The binder, a nanobody, covers a mostly helical surface of a LuxR family transcriptional regulator from Alcaligenaceae. One helix offers a largely nonpolar face, flanked by a basic patch where another helix runs into a loop, and by a stretch near the amino terminus.

Target sequence: MADIQHPASSLFSALTPRERDVMDYVARGKPNKIIAAELGVSQRTIEAHRARIFQKMQVRNAVELAHCVLAQRS

Starting binder sequence: QWQLVESGGGLVQAGGSLRLSCTASGFTSGIDSAGWYRQTAGNEREWVAVIISYGNTEYADSVKGRFTISRDNAKNTVYLQMNSLKPEDTAVYYCAALFSGGYRASWGQGTPVTVSS

Structure prediction before any mutation:
Amino acid sequence: MADIQHPASSLFSALTPRERDVMDYVARGKPNKIIAAELGVSQRTIEAHRARIFQKMQVRNAVELAHCVLAQRS
Amino acid sequence: QWQLVESGGGLVQAGGSLRLSCTASGFTSGIDSAGWYRQTAGNEREWVAVIISYGNTEYADSVKGRFTISRDNAKNTVYLQMNSLKPEDTAVYYCAALFSGGYRASWGQGTPVTVSS
């Protein structure tokens, strides 16, 4: 499990540009259906991106991801 | 970037309570996700609590059961109810937010909380 108090900023560099787009929606709590409609892709595609984002960011859910994004101010 | 204004801090005795508020100044977009953080001099900012748009929350272990994050969408305001305060809760408290429409807020000035023994 990642250090949730101090998520490593280097983890963000492993995300593709598309994964970063999806991450912004997920961190806001948007459901996959809404993200898919906004990005013009299938829900299955969003589910795959979401799973990879969680793996790369070492988080278990959208709330932990939101913390990582909120903490990433500089 | 967008400004958030924290308020509600002050001096309180151990065992006491405070409610902090975080409001987007001059901003009309809704708050999708928000978090509370705290910092003491010479230390990194510590995560306290996070809430996302559909209401799920998470808390740092050090505050679970004592602190509650909540949101009033009508007022674009996020709250932190702090109960059973301890001297180690002494810090400057900051909020952060991700707004509707793809915007995110910068850290505000913070609101200082001092818990005396």

Numbering is sequential along each chain and follows no antibody scheme. At the start, binder Tyr37, Val50, Ile52 and Leu98 cover the target helix from Ala62 to Leu70. All three CDR loops meet target Arg28, while framework residues Glu44 and Trp47 hold the target's Ile4 to His6 stretch. Nothing here is measured; all structures and outcomes come from computational prediction.

## Mutant 1

The mutant with arginine in place of Ile52, in CDR2, is predicted to bind far worse than the starting design. Ile52 rests against target Gly29, Ala62 and Val63, and with arginine no reliable binding arrangement emerges. A long, charged side chain probably fits this nonpolar spot poorly.

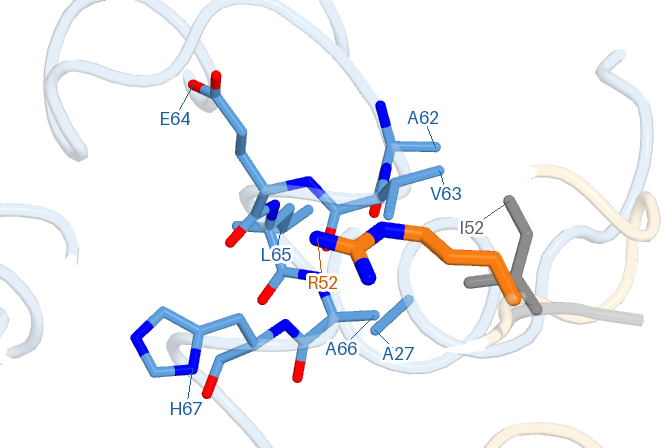
Arginine (orange) in place of Ile52 (gray), overlaid on the earlier pose, with target residues including Ala62 and Val63 in blue. Dashes in these pictures mark polar contacts in a single prediction; only those that persist from model to model count as bonds in the text.

## Mutant 2

For tryptophan in place of Tyr54 (CDR2) and asparagine in place of Ser106 (CDR3), predicted binding is flat. Trp54 keeps the contact with target Gly29, hydrogen bonds to its backbone and reaches Pro31. Asn106 bonds to target Ser74, where serine has no steady partner. The added contacts bring no evident benefit, and the starting design stays.

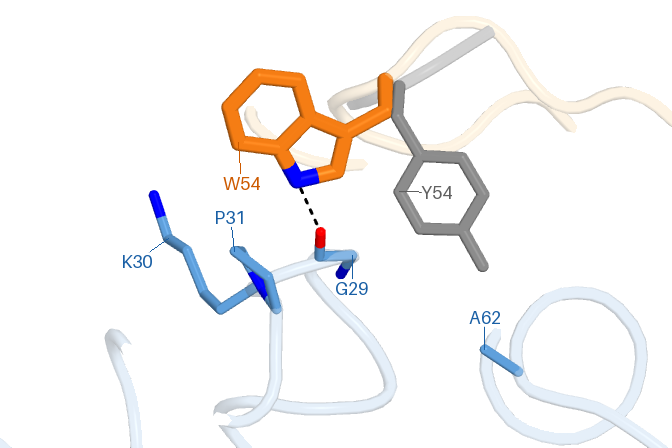
Tryptophan in place of Tyr54, beside target Gly29 and Pro31.

## Mutant 3

Glutamate in place of Asp32 (CDR1), with valine in place of Asn56 (CDR2), seems unfavorable to modelled binding. Glu32 keeps the salt bridge to target Lys30 and adds one to Arg28, while Val56 firms up a marginal contact with target Val63. However, binder Glu44 loses target His6 and binder Val50 loses target Leu70, which may outweigh those gains.

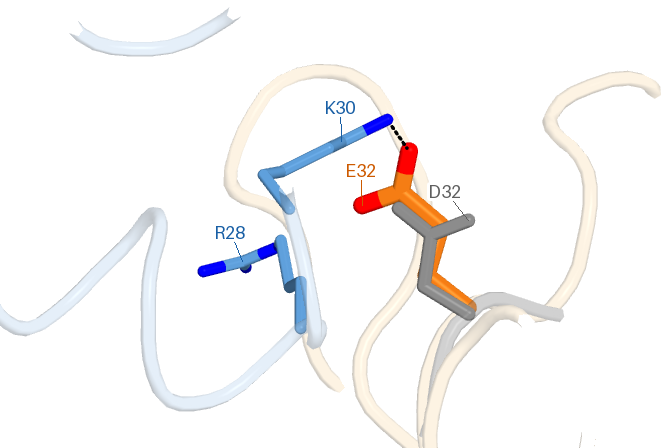
Glutamate in place of Asp32, with target Arg28 and Lys30.

## Mutant 4

With tryptophan in place of Ser53 (CDR2) and glutamate in place of Ser106, the binder is expected to match the best design so far in affinity. Position 53 trades a hydrogen bond to the target's Arg28 backbone for packing against Gly29, and position 106 still lacks a steady partner. Binder Glu58 gains a bond to target Asn61. The changes may cancel, and neither replacement is kept.

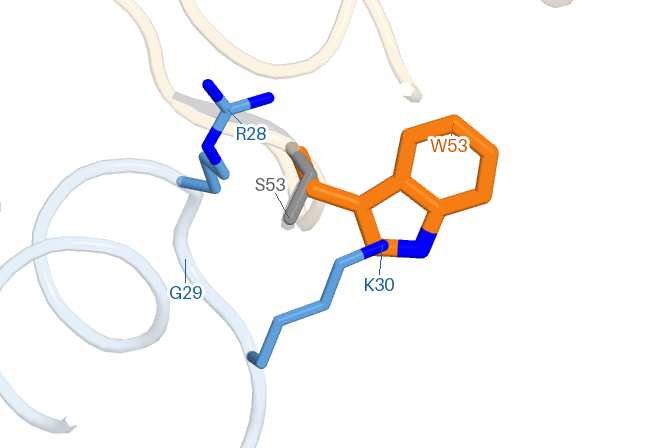
Tryptophan in place of Ser53, near target Arg28, Gly29 and Lys30.

## Mutant 5

With tyrosine in place of Leu98, in CDR3, computed affinity goes down. Leucine lies against target Ala27, Arg28, Val69 and Leu70; tyrosine gives up Leu70 and hydrogen bonds to Asp24. Binder Glu44 and Trp47 also lose contacts near the target's amino terminus, suggesting that the longer ring shifts the binder.

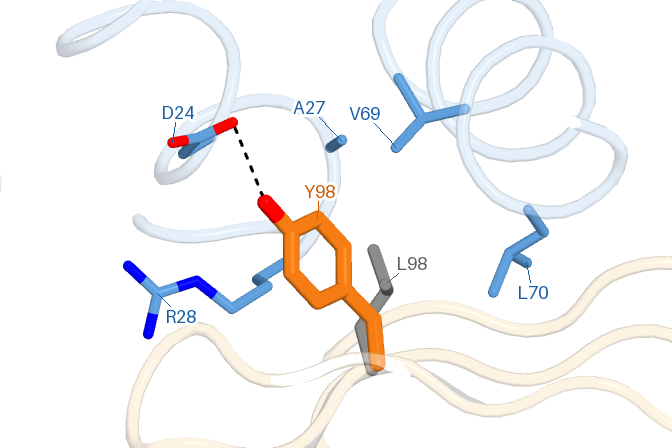
Tyrosine in place of Leu98, among target Asp24, Arg28, Val69 and Leu70.

## Mutant 6

Predicted affinity with histidine in place of Ser33 (CDR1) and tryptophan in place of Ser53 turns out far lower. The serines bond to the target backbone at Ala27 and Arg28, respectively, and the mutant cannot be placed with confidence. Since mutant 4 tolerates Trp53, crowding by His33 is the likelier cause.

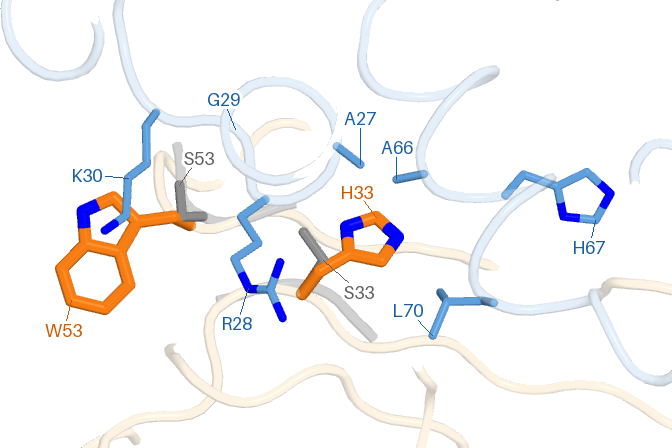
Histidine in place of Ser33 and tryptophan in place of Ser53, near target Ala27, Arg28 and Gly29.

## Mutant 7

The mutant with isoleucine in place of Gly35, in CDR1, is predicted to bind worse. Glycine only grazes target Leu70, whereas isoleucine presses on both His67 and Leu70. Binder Tyr37 loses its hydrogen bond and packing with target His67, and binder Glu44 loses target His6. The added bulk appears to displace a useful neighbor.

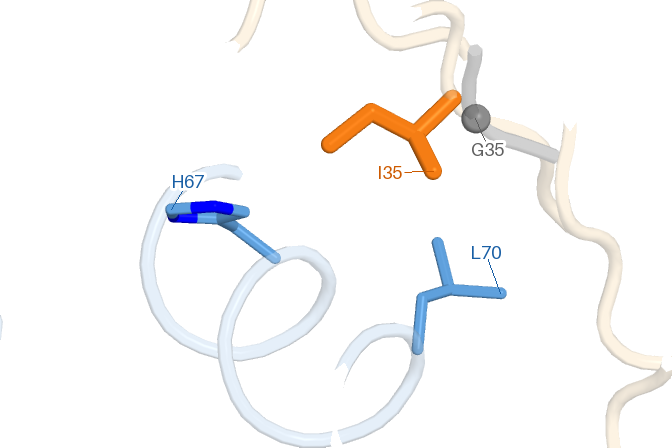
Isoleucine in place of Gly35, with target His67 and Leu70.

## Mutant 8

For phenylalanine in place of Val50, in CDR2, predicted binding is sharply down. Valine sits against target Val63, His67 and Leu70, in the middle of the helical face. The mutant has no dependable pose, plausibly because an aromatic ring needs more room than this site offers.

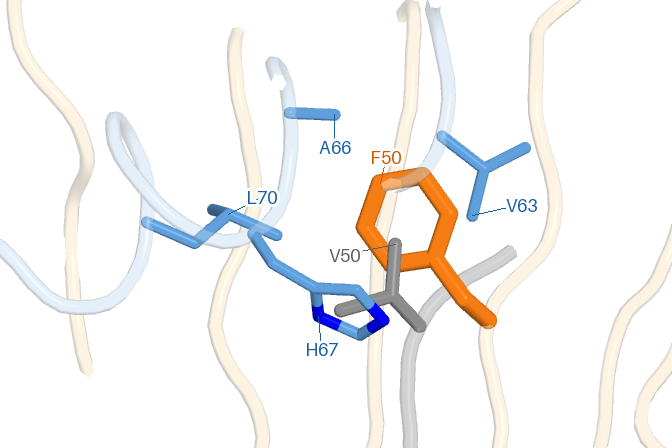
Phenylalanine in place of Val50, by target Val63, Ala66, His67 and Leu70.

## Mutant 9

Valine in place of Ala105, in CDR3, appears favorable to modelled binding. Alanine makes no lasting target contact, but valine reaches target Val69 and Leu70, probably burying more nonpolar surface without disturbing its neighbors. This becomes the best design so far, and Val105 is carried forward.

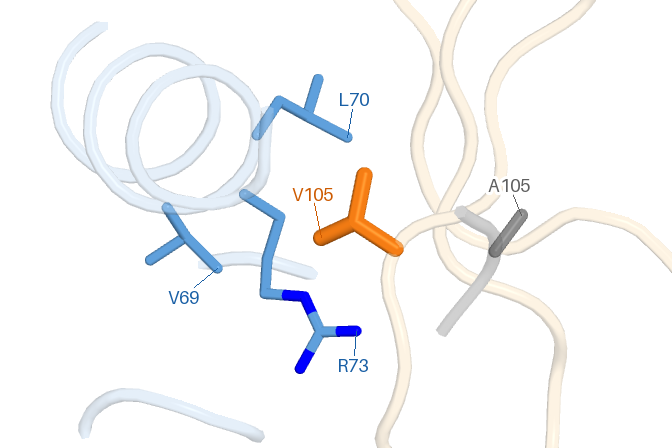
Valine in place of Ala105, beside target Val69, Leu70 and Arg73.

## Mutant 10

With leucine in place of Ile52, the binder is expected to show a large loss in affinity against the best design so far. Leucine touches the same target residues, Gly29, Ala62 and Val63, yet binder Trp47 loses target Gln5 and binder Ser53 loses target Gly29. Different branching alone may be enough to change how the binder sits.

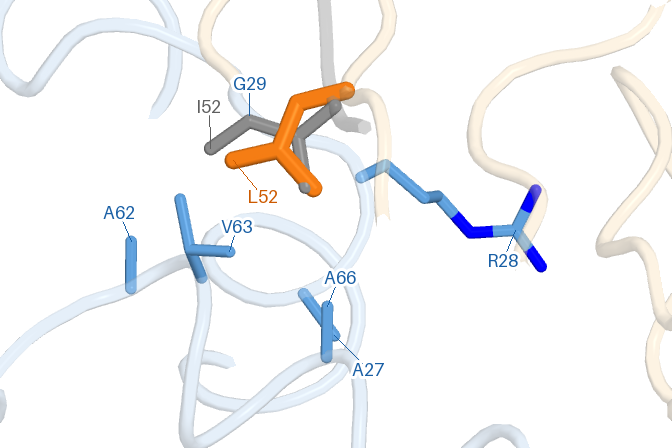
Leucine in place of Ile52, with target Gly29, Ala62 and Val63.

## Mutant 11

With phenylalanine in place of Val50 and leucine in place of Phe99 (CDR3), computed affinity falls steeply. Val50 normally meets the target helix, and the Phe99 backbone bonds to target Arg28; the mutant yields no convincing complex. Phe50 does similar damage alone in mutant 8, so the effect of Leu99 is unknown.

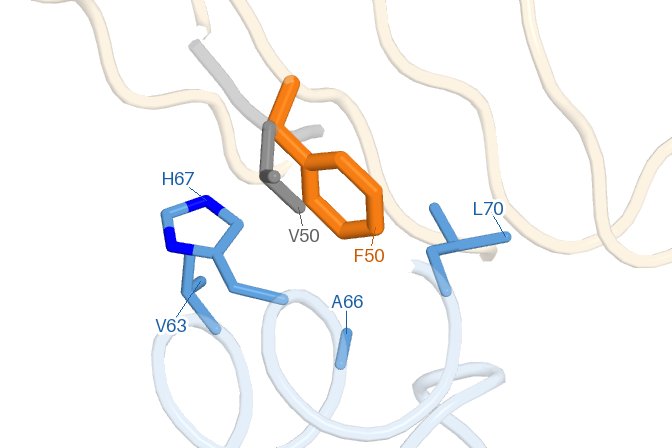
Phenylalanine in place of Val50, near target Val63, His67 and Leu70.

## Mutant 12

Predicted affinity with arginine in place of Gly102 and threonine in place of Tyr103, both in CDR3, turns out higher. Position 102 keeps its backbone hydrogen bond to target Arg28. Tyr103 by now only brushes target Asp24 and Arg28, and threonine brushes Arg28 alone. These contacts do not explain the gain. Both replacements are carried forward.

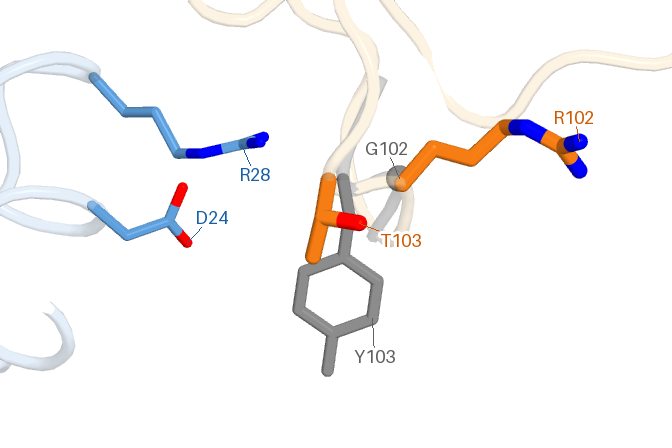
Arginine in place of Gly102 and threonine in place of Tyr103, with target Asp24 and Arg28.

## Mutant 13

The mutant with aspartate in place of Tyr54 and serine in place of Asn56 is predicted to bind better. Tyr54 at this stage leans on target Pro31, while aspartate just skims Gly29. Position 56 stays in faint contact with target Val63. Binder Ser53 gains a hydrogen bond to the target's Gly29 backbone, so the smaller side chains may let CDR2 settle. Both join the best design so far.

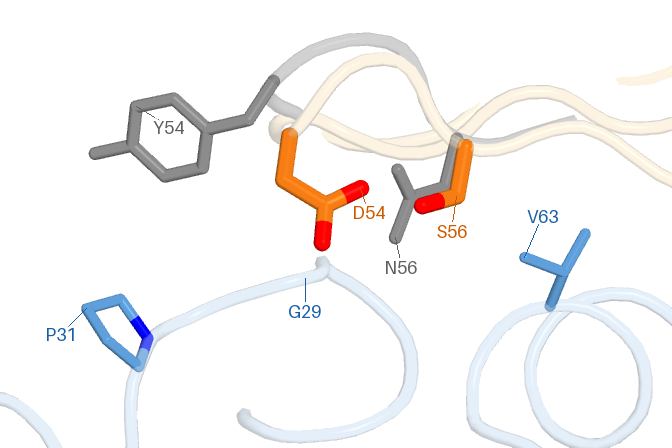
Aspartate in place of Tyr54 and serine in place of Asn56, near target Gly29, Pro31 and Val63.

## Mutant 14

For phenylalanine in place of Ile52, predicted binding is far down. Isoleucine's fit against target Gly29, Ala62 and Val63 gives way to an uncertain pose. Taken with arginine and leucine, this suggests that the site selects for shape as well as nonpolar character.

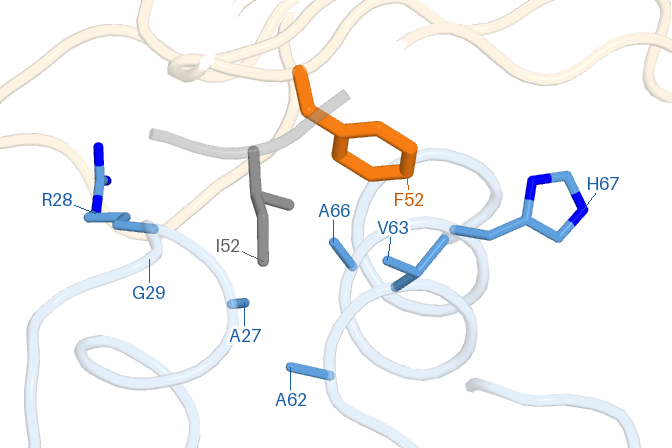
Phenylalanine in place of Ile52, among target Gly29, Ala62, Val63 and Ala66.

## Mutant 15

Tyrosine in place of Thr57 (CDR2), with methionine in place of Val105, seems unfavorable to modelled binding. Position 57 hardly meets target Val63 either way. Met105 keeps target Leu70 and extends to Arg73, and binder Leu98 picks up target Ala27. Binder Glu58 loses its hydrogen bond to target Asn61, a possible cost that cannot be assigned to either replacement.

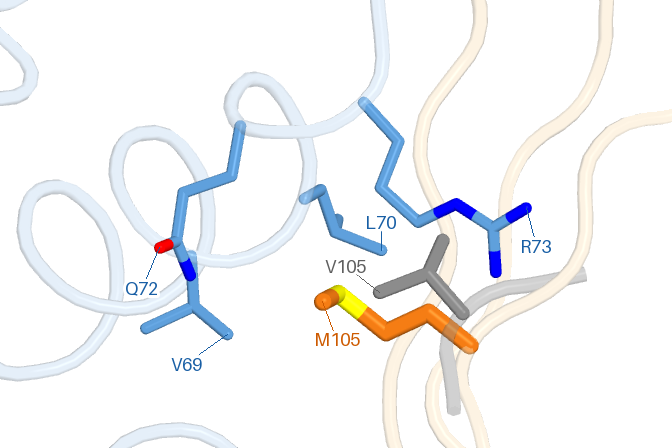
Methionine in place of Val105, beside target Leu70 and Arg73.

## Mutant 16

With glycine in place of Val105, the binder is expected to lose affinity. Valine's packing against target Leu70 disappears, leaving a glancing contact with Arg73. Binder Ala96 now meets target Leu70 and binder Leu98 meets target Ala27, apparently without compensating. This supports the value of a nonpolar side chain long enough to reach the helix.

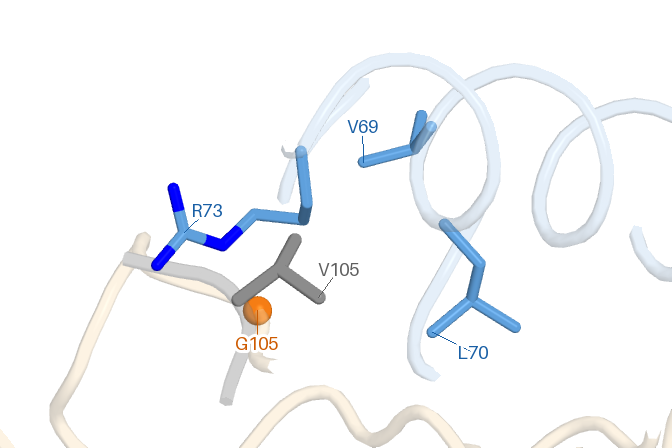
Glycine in place of Val105, with target Val69, Leu70 and Arg73.

## Mutant 17

With aspartate in place of Glu58, in CDR2, computed affinity drops greatly. The shorter acid stays against target Val63 and near the like charge of Glu64, but loses the hydrogen bond to Asn61. Binder Tyr37 moves from target His67 to the Ala71 backbone, binder Val50 gains target Ala66, and binder Glu44 loses target His6. Glutamate's reach probably helps keep the interface aligned.

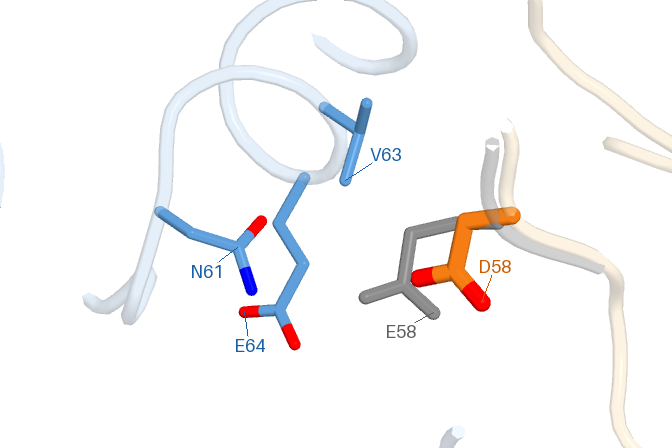
Aspartate in place of Glu58, by target Asn61, Val63 and Glu64.

## Mutant 18

Predicted affinity with asparagine in place of Ser33 and leucine in place of Thr57 turns out much lower. Asn33 retains the bond to the target's Ala27 backbone and adds packing against Arg28, while position 57 remains peripheral. Binder Glu44 and Trp47 lose target His6 and Gln5, respectively. Crowding at position 33 would agree with mutant 6, though neither mutant isolates it.

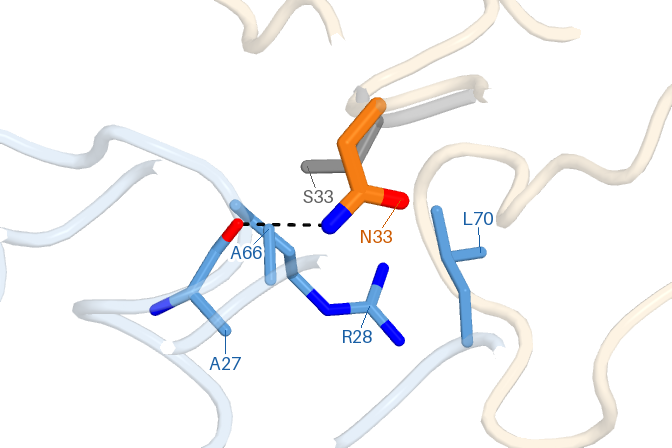
Asparagine in place of Ser33, near target Ala27 and Arg28.

## Mutant 19

The mutant with phenylalanine in place of Val50 and aspartate in place of Glu58 is predicted to bind far worse. Position 50 exchanges target Val63 for Ala66, and Asp58 again misses target Asn61. Binder Tyr37 comes away from target His67 and Leu70, although binder Trp107 gains target Ser74. Each replacement is damaging alone, and the shorter acid does not appear to make room for the ring.

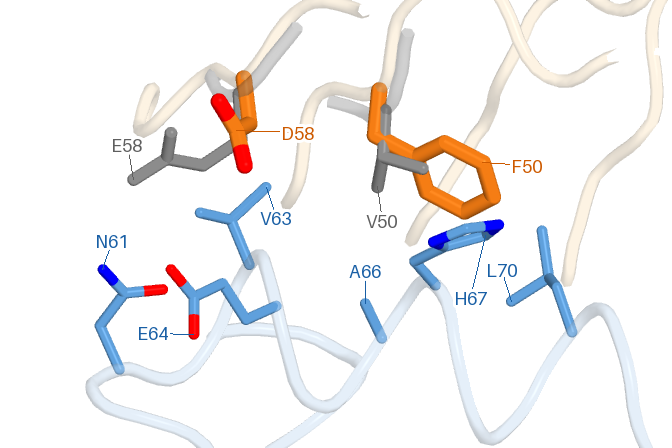
Phenylalanine in place of Val50 and aspartate in place of Glu58, with target Asn61, Val63, His67 and Leu70.

## The best design

Mutant 13 is the best overall, with predicted binding far better than the start. It carries Asp54, Ser56, Arg102, Thr103 and Val105, and its interface is modelled with confidence.

Final binder sequence: QWQLVESGGGLVQAGGSLRLSCTASGFTSGIDSAGWYRQTAGNEREWVAVIISDGSTEYADSVKGRFTISRDNAKNTVYLQMNSLKPEDTAVYYCAALFSGRTRVSWGQGTPVTVSS

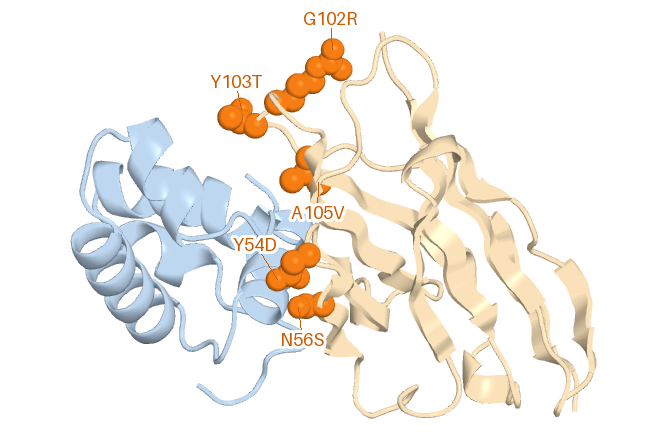
The final complex, with the target pale blue, the binder pale orange and side chains that differ from the start as orange spheres.

## What this target wants

The predictions favor closely fitted aliphatic side chains on the target helix from Ala62 to Leu70: valine at binder position 50, isoleucine at 52, leucine at 98 and valine at 105. Around them, they favor binder Tyr37 on target His67, a glutamate at 58 long enough to reach target Asn61, and binder Glu44 and Trp47 on the target's amino-terminal stretch.

Along target Ala27 to Lys30, the favored design uses Asp32 for salt bridges, small serines at 33 and 53 for bonds to the target backbone, and the CDR3 backbone to hold target Arg28. Binder positions 53, 54 and 106 tolerate some change. Asp54 with Ser56, and Arg102 with Thr103, are supported only as pairs.

The predictions argue against added bulk at binder positions 35, 50, 98 and probably 33, against reshaping 52, and against shortening 58 or 105. A new local contact tends to be a poor trade when the framework loses its hold on target Gln5, His6 or His67.